# Shaping a minibinder for cob(I)yrinic acid a,c-diamide adenosyltransferase

The target was cob(I)yrinic acid a,c-diamide adenosyltransferase from Cyanophyceae.

Target sequence: MVAEIKNTQPSKKSQKTRKVTLTVVPQKGTIQIFTAPQTRFYGKVVAQALNHAGHGTKVLIAQMFQGGIRQGTQSPRQLAQTLDWLRCDLARNIDPTTELTKPEIEAVQNLWQFVKTAIANGEHGLILLDELNMAIPLGVIDEAEIIATISNRPDHVDVILTGANMPDSLLEIADQVTKRRS

Starting binder sequence: SDLAERLERIVRRRPGDPPQLVQELLDEISGEIPPELYELAVELAERIVRESEDGEETLREIARVLSALVAIQ

The two are predicted to dock like this:
Amino acid sequence: MVAEIKNTQPSKKSQKTRKVTLTVVPQKGTIQIFTAPQTRFYGKVVAQALNHAGHGTKVLIAQMFQGGIRQGTQSPRQLAQTLDWLRCDLARNIDPTTELTKPEIEAVQNLWQFVKTAIANGEHGLILLDELNMAIPLGVIDEAEIIATISNRPDHVDVILTGANMPDSLLEIADQVTKRRS
Amino acid sequence: SDLAERLERIVRRRPGDPPQLVQELLDEISGEIPPELYELAVELAERIVRESEDGEETLREIARVLSALVAIQ
């Protein structure tokens, strides 16, 4: 239970006189969102996730709509002891106006199923999902299912979502949102 | 000394064109990671270049990603 004693963020210099707050709620991992009006790659965010992997956190990076076969999208690919990096098995890059073929829809849904299982198992301390939100306007993954999956994740799992035009439903569940102007 | 310093020296050399400096960053790490991870490094660098208009910040972002890729080996 959160103690009813007042432990708000007072001025920085007076903290040594604050009441001690005992936290009885387990620390839950955070949901962070990085978004912009236009499609972009979030290199700094990816580098941060990679640094966590370098310090021993098990990290999953999943690019939901980035095409290419360089990373063996037919099965999970472990690029390092603490890093799994996955892409969808697509021959092309996808945007929100793209008409997907049935194999492309199945590829995205297969990767999403893998991601859901990885989240539920709690084996990764950090999961970075790039462009997952694009699945909503494309009609490939149900918005409510995305919200439920992320909200119901195991307590220790941190999630980062990156993508253009992040919908309000996802922004509302985030602990931190960074918006770029371009 | 270490990789981060070598990459930073490349980032600070300015007479070269951004494509040339990007290639130098990639060359610096090419022998320190497996070929398949190098192919990923090239792809990430190309995407960062394509989507950024600030030349020095682009190089620093690439260097940051490349250094992290080497560190997880």

Every structure described here, and every gain, loss or absence of change in binding, was estimated by computation rather than measured.

## Along the binder's third and fourth helices

Round 1 applied L37M/L40P/E61K to the starting design, the first baseline. Binder Leu37 rested on target Leu79, Leu40 lay against target Trp85, and Glu61 hydrogen-bonded to the backbone of target Gly43 and Lys44. Predicted binding was greatly reduced. The complex could not be modelled reliably, so no new contacts could be read. Proline may have disrupted the third helix, and lysine may have been repelled by target Lys44, but neither mutation was tested alone.

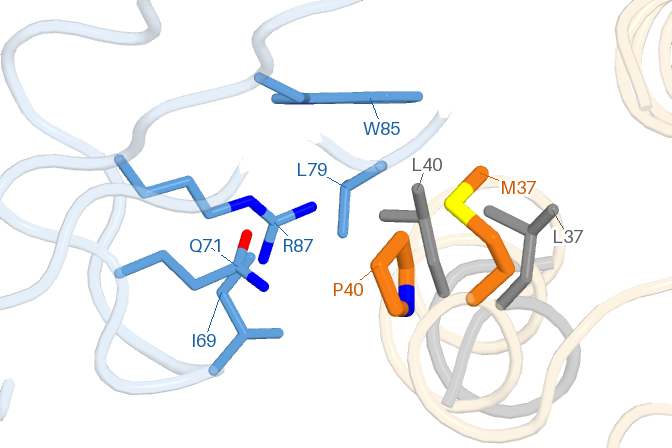
Binder mutations L40P and L37M near target Leu79 and Trp85, with old side chains in gray, new ones in orange and target residues in blue. Each close-up shows one of several predicted models, with close polar atoms joined by dashes; the discussion ignores those that don't recur across predictions.

Round 2 introduced L37I/R64Q/A68S/I72A. Binder Leu37 touched target Leu79, while Arg64 lay on target Ala47, close to the positive charge of target Lys44. Binder Ala68 met target Leu50, and Ile72 covered target Leu50, Ala53, Gly54, Ala80 and Leu83. This variant was predicted to bind more tightly, and it became the baseline.

Binder Ile37 kept the contact with target Leu79. Ser68 lay against target Ala47 and Leu50 and hydrogen-bonded to target Asn51 and the Ala47 backbone. The binder's Gln64 and Ala72 only grazed the surface, and its Glu43 gained a contact with target Ile69. Less charge repulsion, new hydrogen bonds and less bulk at position 72 could each have contributed.

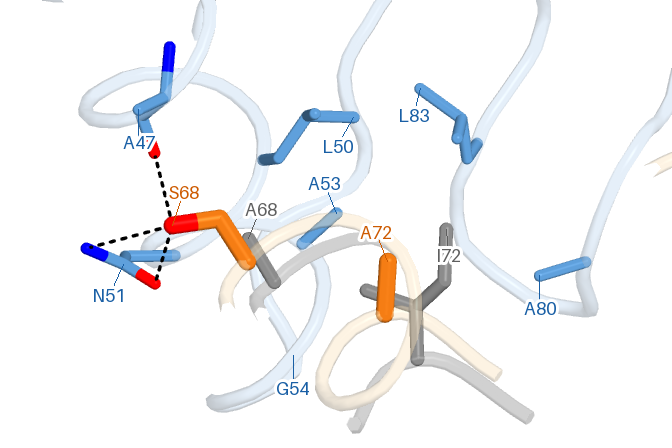
Binder mutations I72A and A68S with target Ala47, Leu50, Asn51, Ala53 and Leu83.

Round 3 tested I48W/E51D/S68D/Q73R. Binder Ile48 leaned on target Phe41, and Glu51 touched target Arg40 while bonding to the Phe41 backbone. Binder Ser68 held its new hydrogen bonds, and Gln73 brushed target Leu79 and Ala80. The modelled interaction became much weaker, with no dependable placement of the binder. Plausibly the tryptophan was too large, Asp51 too short to reach the backbone, or Asp68 costly to bury beside target Leu50.

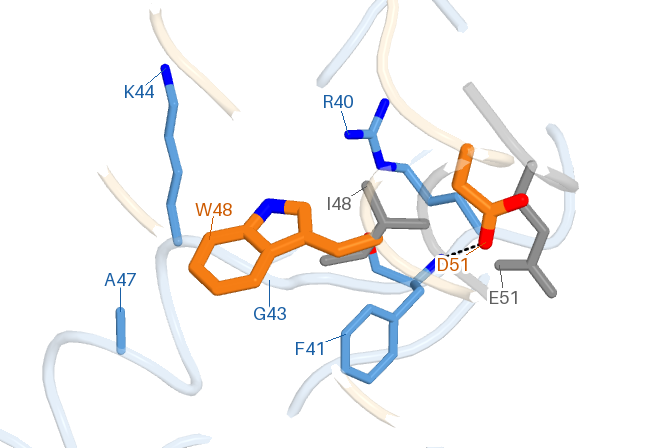
Binder mutations I48W and E51D with target Arg40, Phe41 and Gly43.

Round 4 made the single mutation A71D, at a binder alanine that lightly touched target Gly54. Predicted binding was reduced. The aspartate made the same faint contact, so the contacts did not explain the loss.

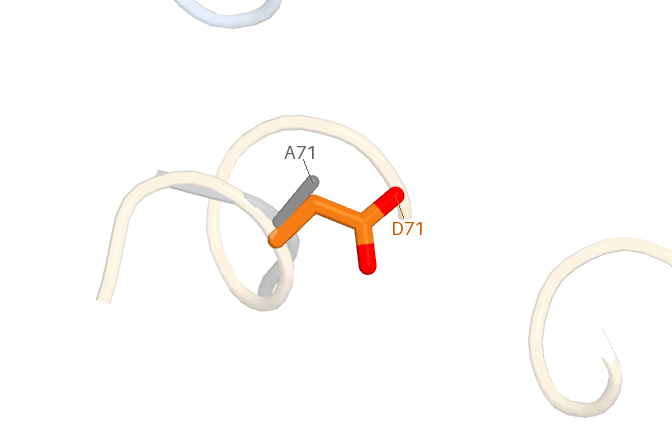
Binder mutation A71D, with no target residue close enough to be drawn.

In round 5, R47Y replaced a binder arginine that lay along target Phe41 and hydrogen-bonded to target Gln66. The variant was predicted to bind much more weakly. The tyrosine merely skimmed target Gln66, and the binder shifted. Arginine offers a flexible hydrocarbon stem and a polar tip, and a rigid ring probably could not serve both partners in the same way.

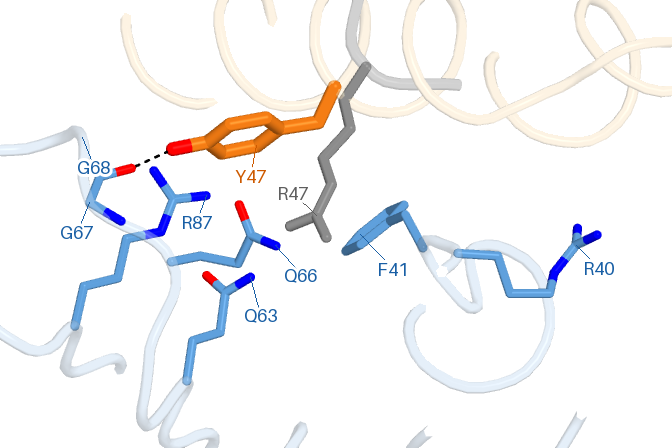
Binder mutation R47Y with target Phe41, Gln66 and Arg87.

Round 6 combined E39I/L40V/E57L. Binder Glu39 had no lasting partner, Leu40 touched target Gln71 and Trp85, and Glu57 formed a salt bridge with target Lys44. Predicted binding fell sharply. The binder moved, its Val40 met target Leu79 instead, and neither Ile39 nor Leu57 held a contact. Losing the salt bridge and shortening the side chain beside target Trp85 were both likely costs.

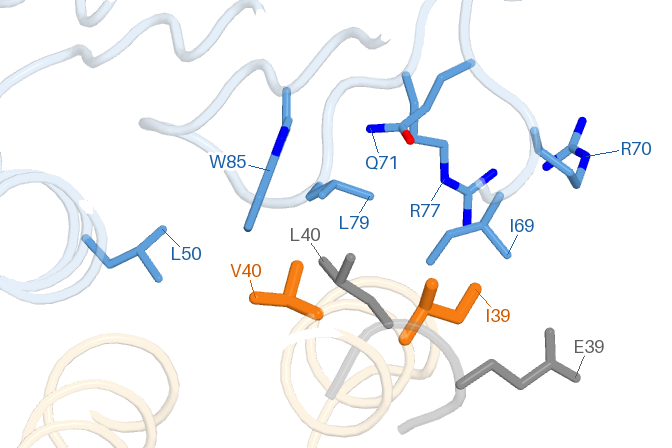
Binder mutations L40V and E39I with target Ile69, Gln71, Leu79 and Trp85.

## The periphery and the contacts with target Phe41, Gly43 and Leu79

Round 7 made D2S near the binder's amino terminus, where Asp2 had no persistent contact with the target. Predicted binding improved, and the mutation joined the baseline. Ser2 had no regular partner either. Binder Glu43 gained a hydrogen bond to target Gln66, but the contacts did not show how the mutation might have caused this.

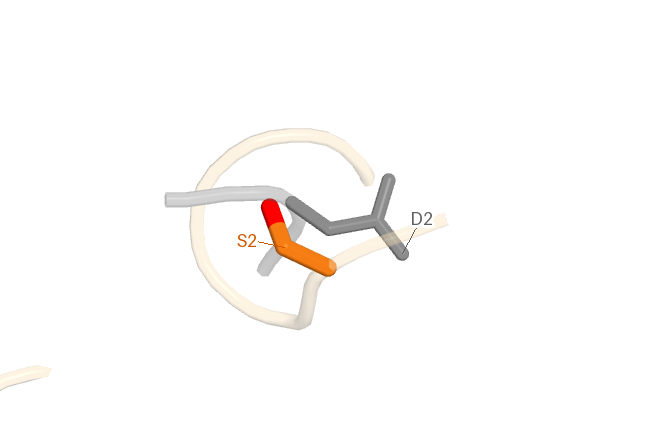
Binder mutation D2S, with no target residue near enough to be shown.

Round 8 tried E39R/L40I/V65E/A71K. Binder Leu40 and Val65 sat against target Trp85 and Gly43, respectively, while Glu39 and Ala71 grazed target Ile69 and Gly54. The modelled interaction weakened greatly.

Binder Glu65 now touched target Leu50 and bonded to target Asn51, and Ile40 met target Leu79 and Trp85. Binder Arg39 remained marginal, and Lys71 had no stable partner. The binder had slid, so that its Thr58 and Ile62 took over from Glu61 at target Gly43. One reading is that a charged residue at position 65 favored a different placement, in which it could find a polar partner.

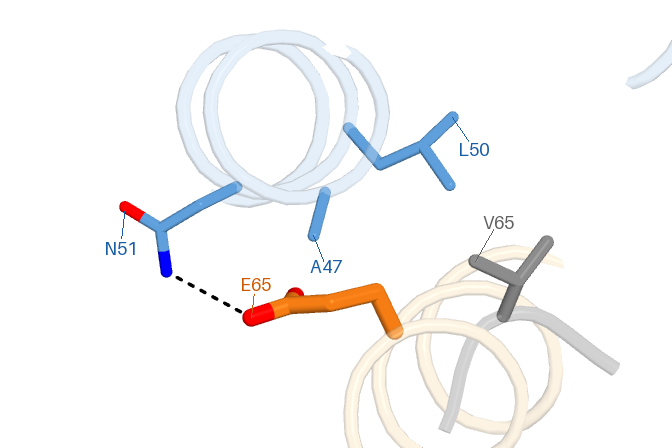
Binder mutation V65E with target Ala47, Leu50 and Asn51, the old binder laid onto the new pose.

Round 9 examined E51L, at the binder glutamate that touched target Arg40 and bonded to the backbone of target Phe41. Predicted binding was greatly reduced. Leucine lay against target Thr39, Arg40 and Phe41, but its side chain could form no hydrogen bond, and binder Glu43 also lost its bond to target Gln66. Nonpolar contact apparently could not replace a polar anchor on this target loop.

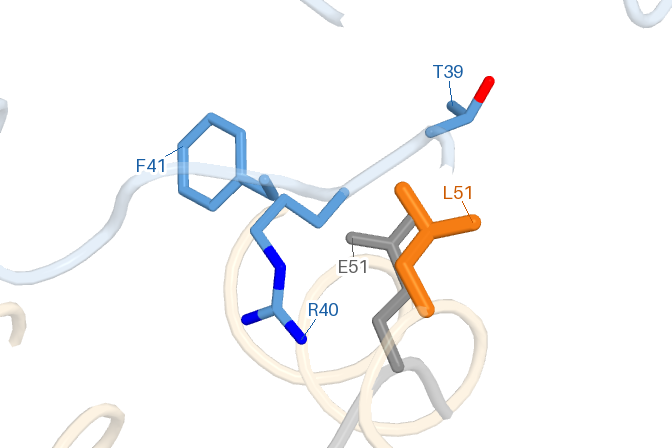
Binder mutation E51L with target Thr39, Arg40 and Phe41.

Round 10 brought together I37N/E57R/Q64A/A72L. In the baseline, binder Ile37 touched target Leu79, Glu57 and Gln64 both engaged target Lys44, and Ala72 met target Leu50. The variant was predicted to bind far more weakly. Binder Asn37 and Ala64 made only glancing contacts, Leu72 reached target Ala53, Ala80 and Leu83, and Arg57 sat near the like charge of target Arg180. The binder's Glu43 and Glu61 also lost hydrogen bonds. Trading a salt bridge for repulsion probably hurt, although the other mutations may have shared the blame.

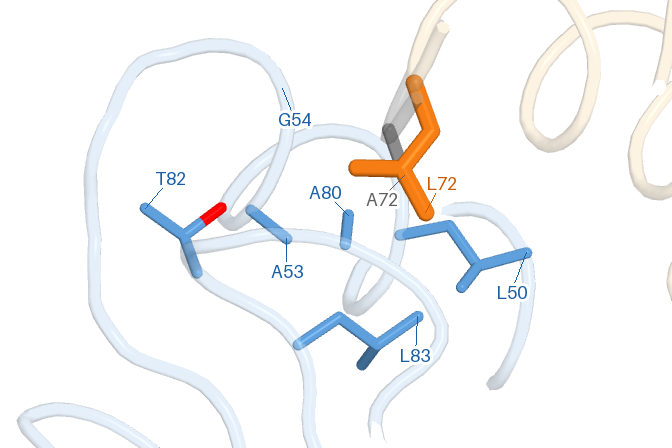
Binder mutation A72L with target Leu50, Ala53, Ala80 and Leu83.

In round 11, E36W replaced a binder glutamate that was salt-bridged to target Arg77. The modelled interaction became much weaker. Tryptophan lay against target Arg77 and Leu79, but the binder shifted, drawing its Glu51 away from target Arg40 and its Glu61 away from target Gly43. New contacts by binder Thr58 and Ile62 resembled those of round 8. The salt bridge may have helped align the helices, or the large ring may have displaced them.

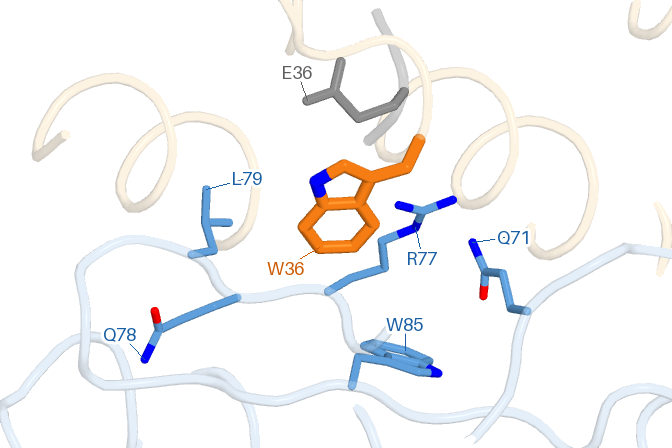
Binder mutation E36W with target Arg77, Leu79 and Trp85.

## The target helix from Gly43 to Gly54, and sites beyond it

Round 12 tested A72F alone, where binder Ala72 touched target Leu50. Predicted binding dropped steeply. Phenylalanine reached target Ala53, Ala80 and Leu83, as isoleucine and leucine had done. Each of these larger residues belonged to the less favored design in its comparison, which suggested that a small side chain let this end of the helix settle better.

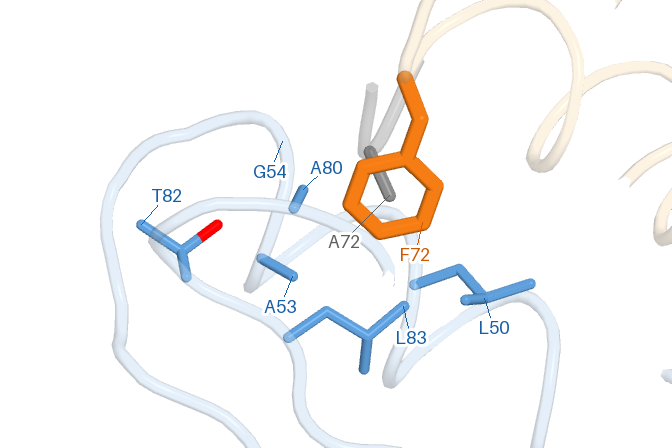
Binder mutation A72F with target Leu50, Ala53, Ala80 and Leu83.

Round 13 made E61Q. Binder Glu61 lay over target Gly43 and Lys44 and bonded to the Gly43 backbone. The variant was predicted to bind much more weakly. Glutamine kept only the contact with target Lys44. Binder Gln64 and Ala72 gained contacts, but hydrogen bonds were lost from binder Glu43 and Arg47 to target Gln66, and from binder Ser68 to target Asn51. Losing hold of target Gly43 may have loosened the wider interface.

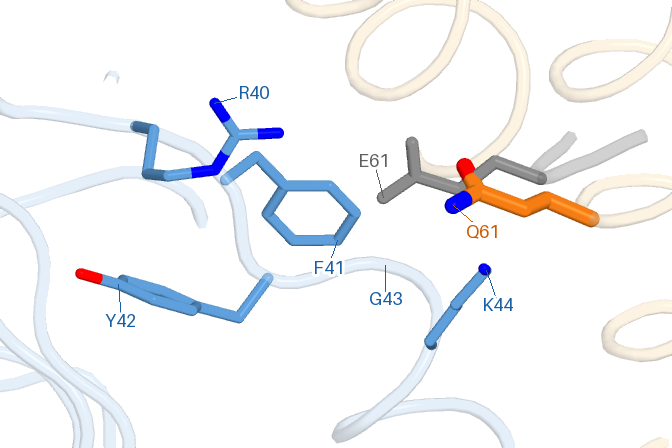
Binder mutation E61Q with target Phe41, Gly43 and Lys44.

Round 14 introduced P34S/E61L/V65I. Binder Pro34 lay in a loop without a regular target partner, Glu61 made the contacts just described, and Val65 touched target Gly43. The modelled interaction grew stronger, and all three mutations entered the baseline.

Binder Leu61 covered both target Gly43 and Lys44, Ile65 reached target Ala47 and Leu50, and Ser34 stayed unengaged. Binder Glu51, Ala71 and Ala72 gained close contact with target Phe41, Gly54 and Ala53, respectively. In exchange, binder Glu43 and Ser68 lost their bonds to target Gln66 and Ala47, and Gln64 left target Lys44. A better nonpolar fit along the target helix may have outweighed these losses. Position 61 evidently did not require a charge in this setting, and leucine retained the contact with target Gly43 that glutamine had lost, but its own contribution was not isolated.

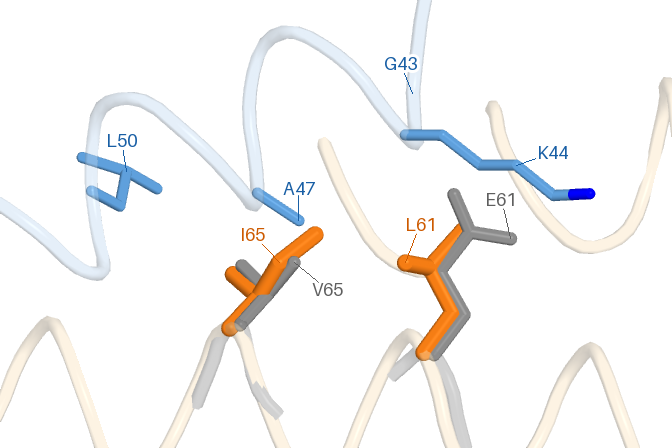
Binder mutations E61L and V65I with target Gly43, Lys44, Ala47 and Leu50, the old binder laid onto the new pose.

Round 15 applied E43R/R47L/E57M/A72R. Binder Glu43 and Glu57 formed salt bridges with target Arg87 and Lys44, and Arg47 engaged target Phe41 and Gln66. Binder Ala72 touched target Ala53 while its backbone bonded to that of target Gln81 and Thr82. Predicted binding was greatly reduced, and no trustworthy arrangement of the complex emerged. The mutations removed both salt-bridging acids and probably crowded the close backbone approach at position 72.

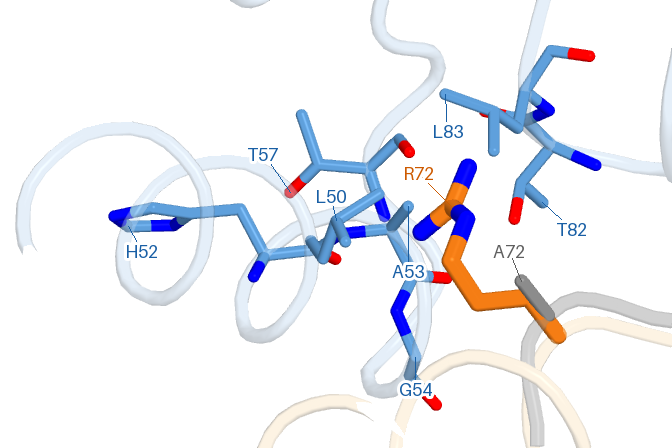
Binder mutation A72R with target Leu50, Ala53, Thr82 and Leu83, the variant laid onto the earlier design's pose.

Round 16 made P19A in the binder's second helix, where the proline had no sustained contact with the target. Predicted binding was essentially unchanged, and the baseline was kept. The alanine also lacked a partner, consistent with a position outside the interface.

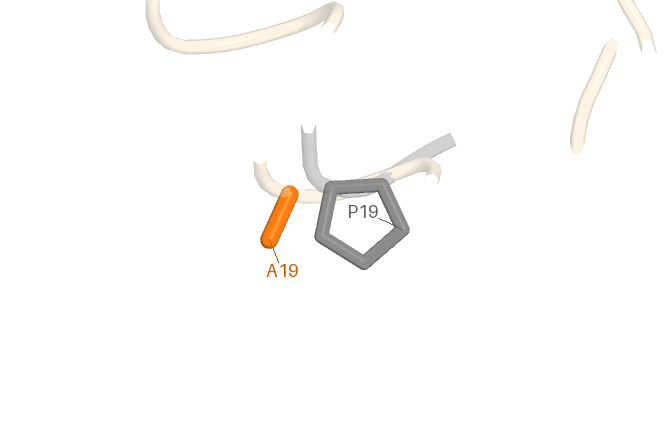
Binder mutation P19A, with no target residue close enough to appear.

## The interface as a whole

The best design was that of round 14, carrying D2S/P34S/L37I/E61L/R64Q/V65I/A68S/I72A. It was predicted to bind much more tightly than the starting design, and its interface was modelled with confidence.

Final binder sequence: SSLAERLERIVRRRPGDPPQLVQELLDEISGEISPEIYELAVELAERIVRESEDGEETLRLIAQILSSLVAAQ

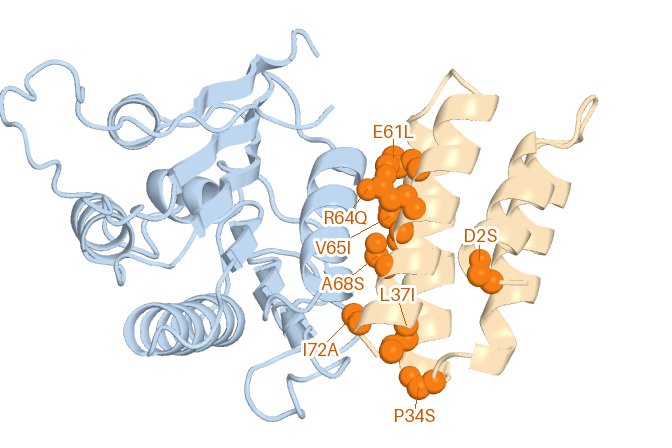
The whole final complex, with the target in pale blue, the binder in pale orange and side chains that differ from the start as orange spheres.

The predictions favored a nonpolar face spanning two binder helices. On the third helix, Ile37, Leu40, Leu44 and Ile48 covered target Leu79, Ile69, Trp85 and Phe41. On the fourth, Leu61, Ile65 and Leu69 followed the target helix from Gly43 to Leu50. Small residues completed that face, with binder Ser68, Ala71 and Ala72 against target Leu50, Gly54 and Ala53.

Around this core, the predictions favored matched polar partners: binder Glu43 for target Arg87, binder Glu57 for target Lys44, binder Arg47 for target Gln66 and the Phe41 ring, and binder Glu51 for the target Phe41 backbone.

Single mutations argued against tryptophan at binder position 36, tyrosine at 47, leucine at 51, glutamine at 61, aspartate at 71 and phenylalanine at 72. Combined mutations suggested, less directly, avoiding proline within the third helix, acids at positions 65 and 68, and positive charges facing target Lys44 or Arg87. Overall, the predictions favored aliphatic side chains along the target helix, little bulk at its far end, and intact polar anchors around the edge.